# Designing a minibinder against a DUF434 domain-containing protein from Methanobacteriales

Target sequence: MSGHYLLDQTQRNYLARKVSSDHTARRRRSRLLVFEDLKGETILVDGYNVLITLESLLYHSDTVLESDDGVLRDTQAVFGKYRPHEDTLSVLDTLMDFLIQAEIKELHFFYDRPVSRSGELAQLTRAVLRKHHLPGEANTTPYVDRELANSGDEVVATSDGPLMDRVKRVVDLPGLIRNRSKISD

Starting binder sequence: QISEELLERLEELLEEVDEIEDKEEKDEGWDEVDEVLDEISKAASSPAERKRFNQIADRVLLRLFLSFSDS

Structure prediction before any mutation:
């Protein structure tokens, strides 16, 4: 008997991103904030998670899927491999323009410190915040999940299922951006 | 209102950072640039000042990005 039924890494990534129990999927869907909910809010961003998904949506849309829980997820499994590059500025501009339209109060990015060049990404993100006159910060930390899970009433932007389940208020920013582009002009 | 003193300070910082070779010291220099850029951003209140600031911010972003790939 051969290992014909063994899944490769891509197949495992797809299944992990696509499938959740019906109960979990319904609960997560019901909790996702909509565009109008963001007005006046402080948003805490799961940095690499949101940037990687948004970049894929904008430039590699065939690598993004909507999971059963209603959240957009990237299937390329590039976490840890992402580095600042020429498209990074455009992705940040798109995100911040969208959040300005939503009339948010503050925007805070949390980048995983162990990822190479995360400090450079945080520096770049801060400069883009200043350009857009958007109050906020961008920092590296070894404790991204813990810091986001300790959010009070702030909105957490993430597509990480376990983290979504641990925070009070959650938004799928790449998903909202996709939906708004389908409606506008 | 954007002050000329802040703009002069920003240019001085950018020149200083360009000359720094030590990575940790260079990162500290970029943190100081961010503080001044934040001050200018908050002071830019009129449409004309915001347009002027956007041009300044774009140049800072380019310099910062190039510093990552400087070789």
């Amino acid at each position: 008997m051969s290992g014909h039924y063994l899944l490769d890494q891509t197949q495992r990534n797809y299944l992990a991103r696509k499938v959740s129990s019906d109960h979990t999927a319904r609960r997560r869907r019901s909790r996702l904030l909509v565009f109008e909910d963001l007005k006046g809010e402080t948003i805490l961003v799961d940095g690499y998670n949101v940037l990687i998904t948004l970049e894929s949506l904008l430039y590699h849309s065939d690598t993004v899927l909507e999971s059963d829980d209603g959240v957009l997820r990237d299937t390329q499994a590039v976490f840890g491999k992402y580095r600042p590059h020429e498209d990074t500025l455009s992705v940040l501009d798109t995100l911040m323009d969208f959040l300005i339209q939503a009339e948010i109060k503050e925007l805070h990015f949390f980048y995983d410190r162990p990822v190479s060049r995360s400090g450079e990404l945080a520096q770049l993100t801060r400069a883009v915040l200043r350009k857009h006159h958007l109050p906020g910060e961008a920092n590296t930390t070894p404790y991204v999940d813990r810091e986001l899970a300790n959010s009070g009433d702030e909105v957490v932007a993430t597509s990480d299922g376990p983290l979504m389940d641990r925070v009070k208020r959650v938004v799928d920013l790449p998903g909202l951006i996709r939906n708004r582009s389908k409606i506008s002009d | 209102q954007i002050s000329e003193e802040l703009l002069e300070r920003l240019e001085e910082l950018l020149e200083e950072v360009d000359e720094i070779e030590d990575k940790e010291e260079k990162d500290e220099g970029w943190d100081e640039v961010d503080e001044v850029l934040d001050e200018i951003s908050k002071a830019a209140s009129s449409p004309a000042e915001r347009k002027r600031f956007n041009q300044i911010a774009d140049r800072v972003l380019l310099r910062l990005f190039l510093s990552f790939s400087d070789s």

All structures and binding outcomes here are computed predictions, not measurements.

## Trial 1

Problem: What happens when the binder changes D to F at position 34 (helix 2) and F to L at position 68 (helix 3)?

Solution: Predicted binding is much weaker, with no reliable placement on the target. D34 originally rests against target R126 and forms a salt bridge with R130, which uncharged phenylalanine cannot do. Leucine may also cover target E120 and L124 less well than F68. The starting sequence remains the working design.

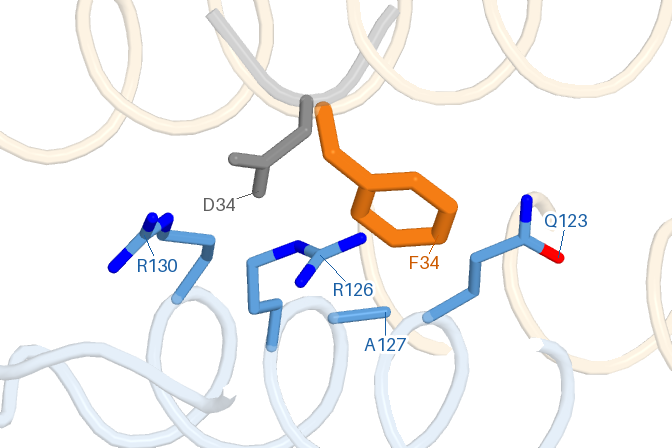
D to F at position 34, overlaid on the earlier pose near Q123, R126, A127 and R130, with the old side chain gray, the new one orange and target residues blue. Dashes in these pictures mark polar contacts in a single prediction; the discussion ignores those that don't recur across predictions.

## Trial 2

Problem: How does the binder fare with D to Y at position 38 (helix 2) and L to G at position 61 (helix 3)?

Solution: Predicted affinity is far lower, and the complex is uncertain. Tyrosine gives up D38's salt bridge with target R130. Glycine removes the side chain lying against target A127, V128 and K131, and may also loosen the helix. Neither mutation is kept.

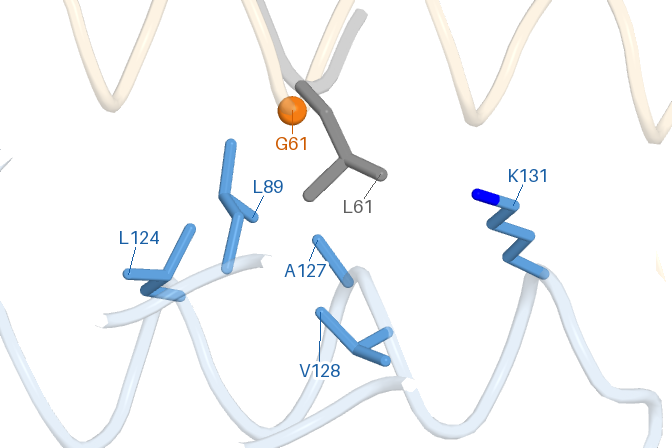
L to G at position 61, beside target L89, L124, A127, V128 and K131.

## Trial 3

Problem: What follows from D to A at position 38 and E to R at position 39, both in helix 2?

Solution: Predicted binding is stronger, and this becomes the working design. A38 still touches target R130, so the old salt bridge appears dispensable. Position 39 makes no lasting contact before or after, while binder K23 gains a salt bridge with target E120. Alanine's preference for helices or the binder's reduced negative charge could help, but the two mutations' contributions cannot be separated.

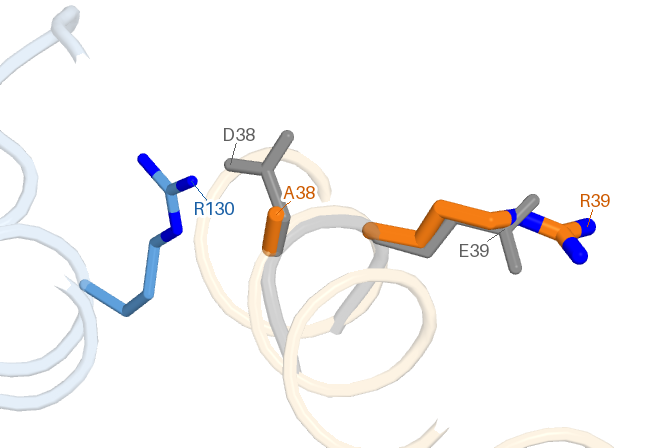
D to A at position 38 and E to R at position 39, with target R130.

## Trial 4

Problem: What is the effect of L to F at position 37 (helix 2) with F to Y at position 53 (helix 3)?

Solution: The pair gives much weaker predicted binding and no dependable pose. In the working design, L37 meets target R130, and F53 lies against R130, K131 and H133. An added ring or hydroxyl may fit poorly there, and both mutations are dropped.

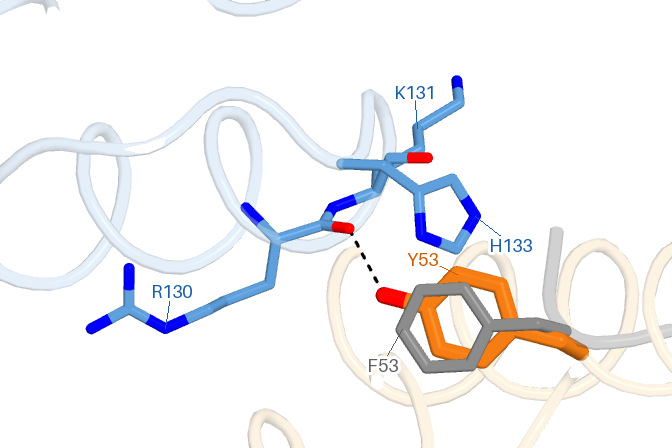
F to Y at position 53, beside target R130, K131 and H133.

## Trial 5

Problem: Where do D to E at position 34 and F to W at position 53 lead?

Solution: Predicted affinity is much lower, with the binder's placement unresolved. The working design's D34 forms salt bridges with target R126 and R130, close to the negative E137. Glutamate keeps the charge but may carry it too far, while tryptophan may crowd F53's site. The working design stays.

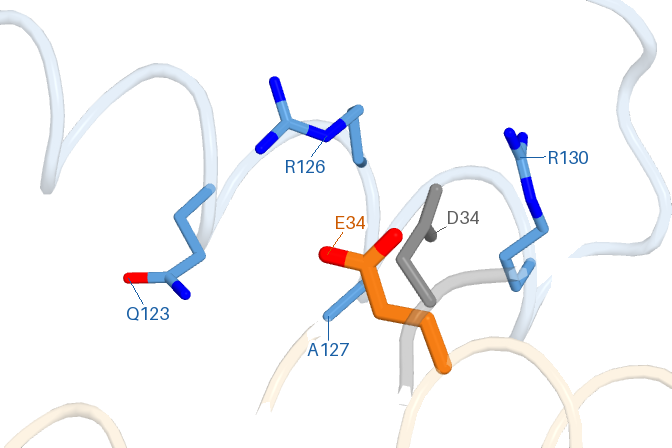
D to E at position 34, near target Q123, R126, A127 and R130.

## Trial 6

Problem: What if F to W at position 53 accompanies D to N at position 27 (helix 2)?

Solution: Predicted binding is far weaker, and no trustworthy complex emerges. D27 hydrogen-bonds to target Q123, as asparagine could in principle. Tryptophan at 53, shared with trial 5, is therefore the likelier cause, though it is not tested alone. The variant is discarded.

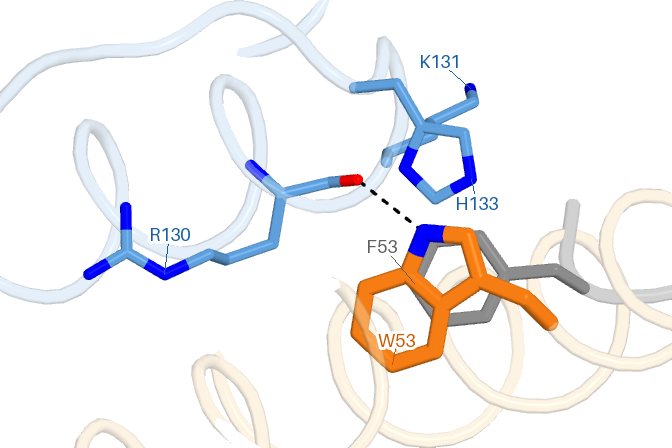
F to W at position 53, beside target R130, K131 and H133.

## Trial 7

Problem: How does helix 3 respond to F to R at position 53 and L to M at position 61?

Solution: The variant has far lower predicted affinity and no settled pose, so it is dropped. Arginine would bring positive charge to target R130 and K131, whose carbon chains plausibly suit a nonpolar ring. Methionine is a more flexible replacement for L61 against target A127 and V128.

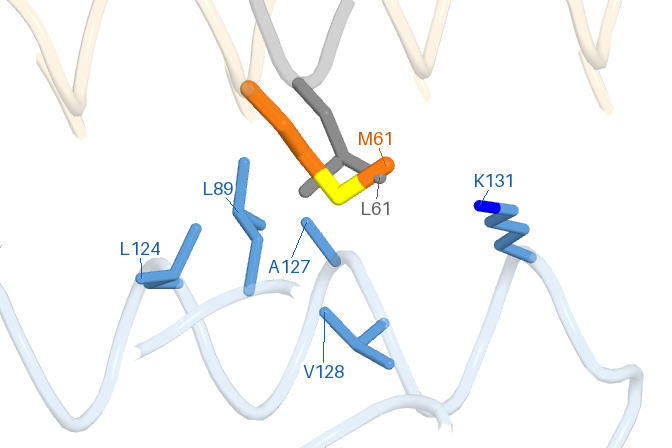
L to M at position 61, near target L89, L124, A127, V128 and K131.

## Trial 8

Problem: What comes of D to Y at position 34 and N to K at position 54 (helix 3)?

Solution: Much weaker binding is predicted, without a reliable pose. Tyrosine cannot replace D34's salt bridges to the target arginines. N54 only grazes target K131, and lysine there could repel it. The working design is unchanged.

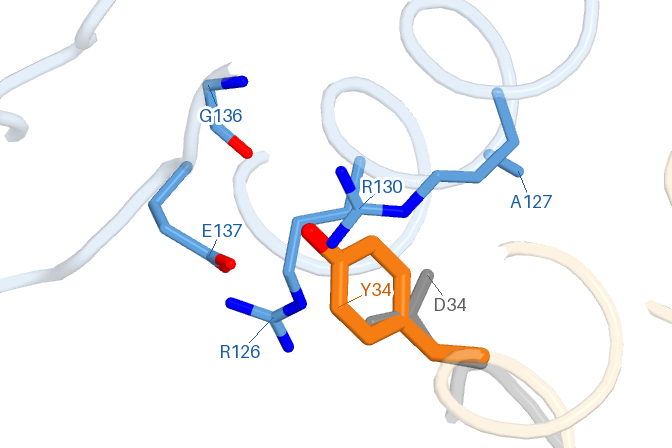
D to Y at position 34, overlaid on the earlier pose near target R126, A127, R130, G136 and E137.

## Trial 9

Problem: What do L to H at position 37 and R to N at position 50 (helix 3) do?

Solution: Predicted affinity is much lower, and the binding arrangement is unclear. Histidine puts a polar ring where L37 meets target R130, and asparagine may be too short to reach target H133 as R50 does. Neither is retained.

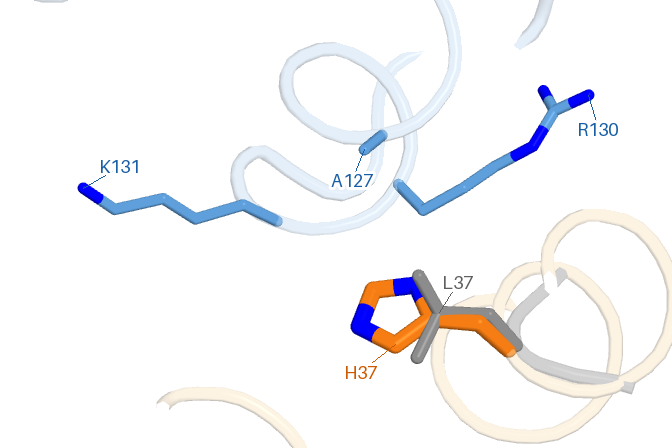
L to H at position 37, overlaid on the earlier pose near target A127, R130 and K131.

## Trial 10

Problem: What results from E to T at position 12 (helix 1) and S to E at position 41 (helix 2)?

Solution: Predicted binding is far weaker, and the pair is dropped. Position 12 has no stable target contact either way. S41 hydrogen-bonds to target H133 and the backbone of R130, whereas the larger E41 merely brushes R130, suggesting a poor fit.

The binder shifts, losing the contacts of D27 with target Q123 and A38 with R130. Its K23 trades the E120 salt bridge for hydrogen bonds to target S118 and the backbones of R113 and V115.

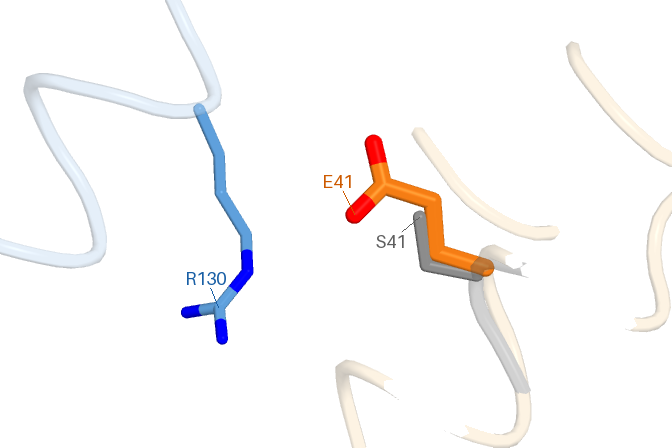
S to E at position 41 near target R130, with the old binder overlaid on the new pose.

## Trial 11

Problem: How do D to H at position 27 and F to R at position 65 (helix 3) affect the complex?

Solution: Predicted affinity is lower, so the working design stays. H27 keeps hydrogen bonding to target Q123 and also touches G119, while binder D31 gains a hydrogen bond to Q123. However, position 65 exchanges contact with target H85 for E86, and K23 loses its E120 salt bridge. These losses may outweigh the gains.

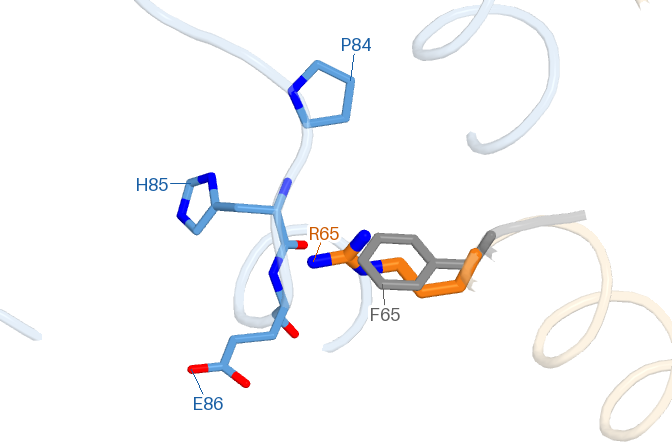
F to R at position 65, near target P84, H85 and E86.

## Trial 12

Problem: What happens with D to E at position 34 and S to R at position 71, the binder's terminal residue?

Solution: Predicted binding is much weaker, with no convincing pose, and neither mutation is kept. S71 makes only glancing contact with target E120. Since trial 5 also contains E34, aspartate's shorter reach to target R126 and R130 may matter as well as its charge.

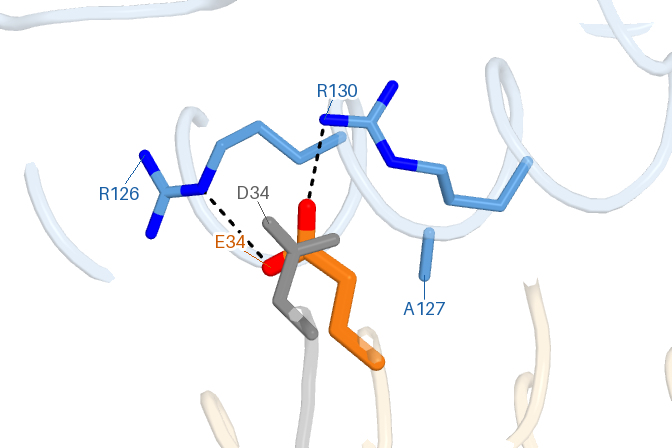
D to E at position 34, beside target R126, A127 and R130.

## Trial 13

Problem: What follows from L to I at position 61 and S to F at position 67, both in helix 3?

Solution: Predicted affinity is higher, making this the working design. L61 touches target A127 and V128, whereas I61 meets L89, L124 and A127, a nonpolar patch suited to isoleucine. F67 lies against target R117 and E120, where serine has no lasting contact. Either or both may help.

The pose shifts, and binder K23 exchanges its E120 salt bridge for hydrogen bonds to target S118 and the R113 backbone. D27 loses its hydrogen bond to Q123 and approaches the like-charged E120, while D34 loses its salt bridge with R126.

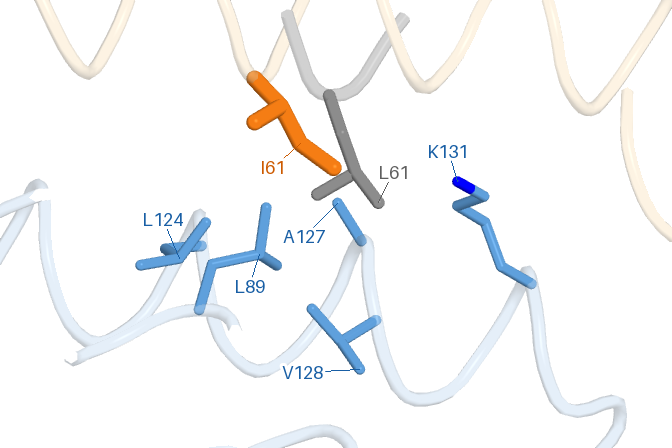
L to I at position 61, among target L89, L124, A127, V128 and K131.

## Trial 14

Problem: How does helix 2 take D to L at position 34 and E to D at position 35?

Solution: Far weaker binding is predicted, and the pair is discarded. L34 touches target R126 and A127 but forfeits D34's hydrogen bond to Q123 and salt bridge with R130, a plausible cause. Position 35 goes from no stable contact to grazing R130. The binder shifts, and although K42 and I61 gain packing, K23 loses its hydrogen bonds.

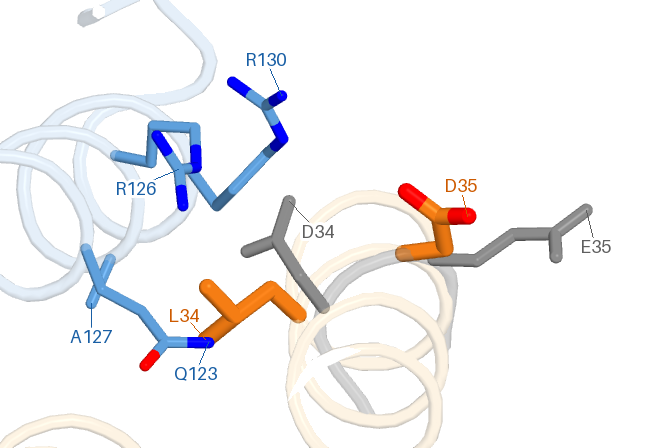
D to L at position 34 and E to D at position 35 near target Q123, R126, A127 and R130, with the old binder overlaid on the new pose.

## Trial 15

Problem: What is the effect of F to L at position 68 with D to N at position 70, in the binder's tail?

Solution: Predicted affinity is lower, so neither is kept. L68 retains F68's contacts with target P84 and E120 and adds R117 and L124, while position 70 forms no lasting contact in either version. Binder I61 gains target V128, but F65 loses L124 and R50 loses its hydrogen bond to the R130 backbone. The contacts do not clearly explain the decline.

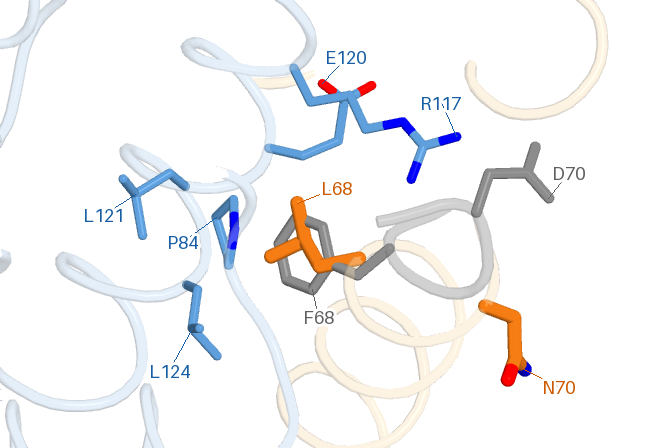
F to L at position 68 and D to N at position 70, with target P84, R117, E120, L121 and L124.

## What the predictions favor

The best design comes from trial 13, with stronger predicted binding than the start. It carries D to A at position 38, E to R at position 39, L to I at position 61 and S to F at position 67.

Final binder sequence: QISEELLERLEELLEEVDEIEDKEEKDEGWDEVDEVLARISKAASSPAERKRFNQIADRVILRLFLFFSDS

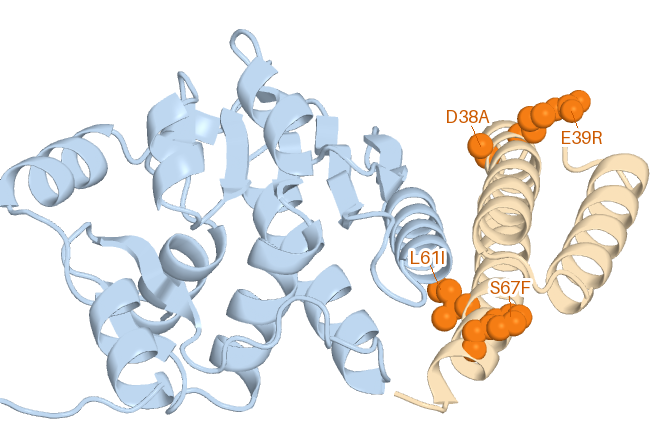
The final complex, with the target pale blue, the binder pale orange and side chains that differ from the start as orange spheres.

The predictions favor acidic and polar groups facing the target's charged residues. Binder D31 pairs with target R126, D34 with R130 and D58 with K131, while K23, W30 and R50 supply hydrogen bonds. Position 38 needs no charge, and alanine serves.

Nonpolar side chains carry much of the rest. Binder L37 meets target A127, F53 lies against R130 and K131, and I61, L64 and F65 gather around L124. F67 and F68 cover the area around target R117, E120 and P84.

Because mutations come in pairs, individual cautions are inferences. The predictions argue most consistently against replacing binder D34, even with glutamate, or giving position 53 a larger or charged side chain. They also disfavor rings at 37, glutamate at 41, glycine or methionine at 61, arginine at 65 and leucine at 68.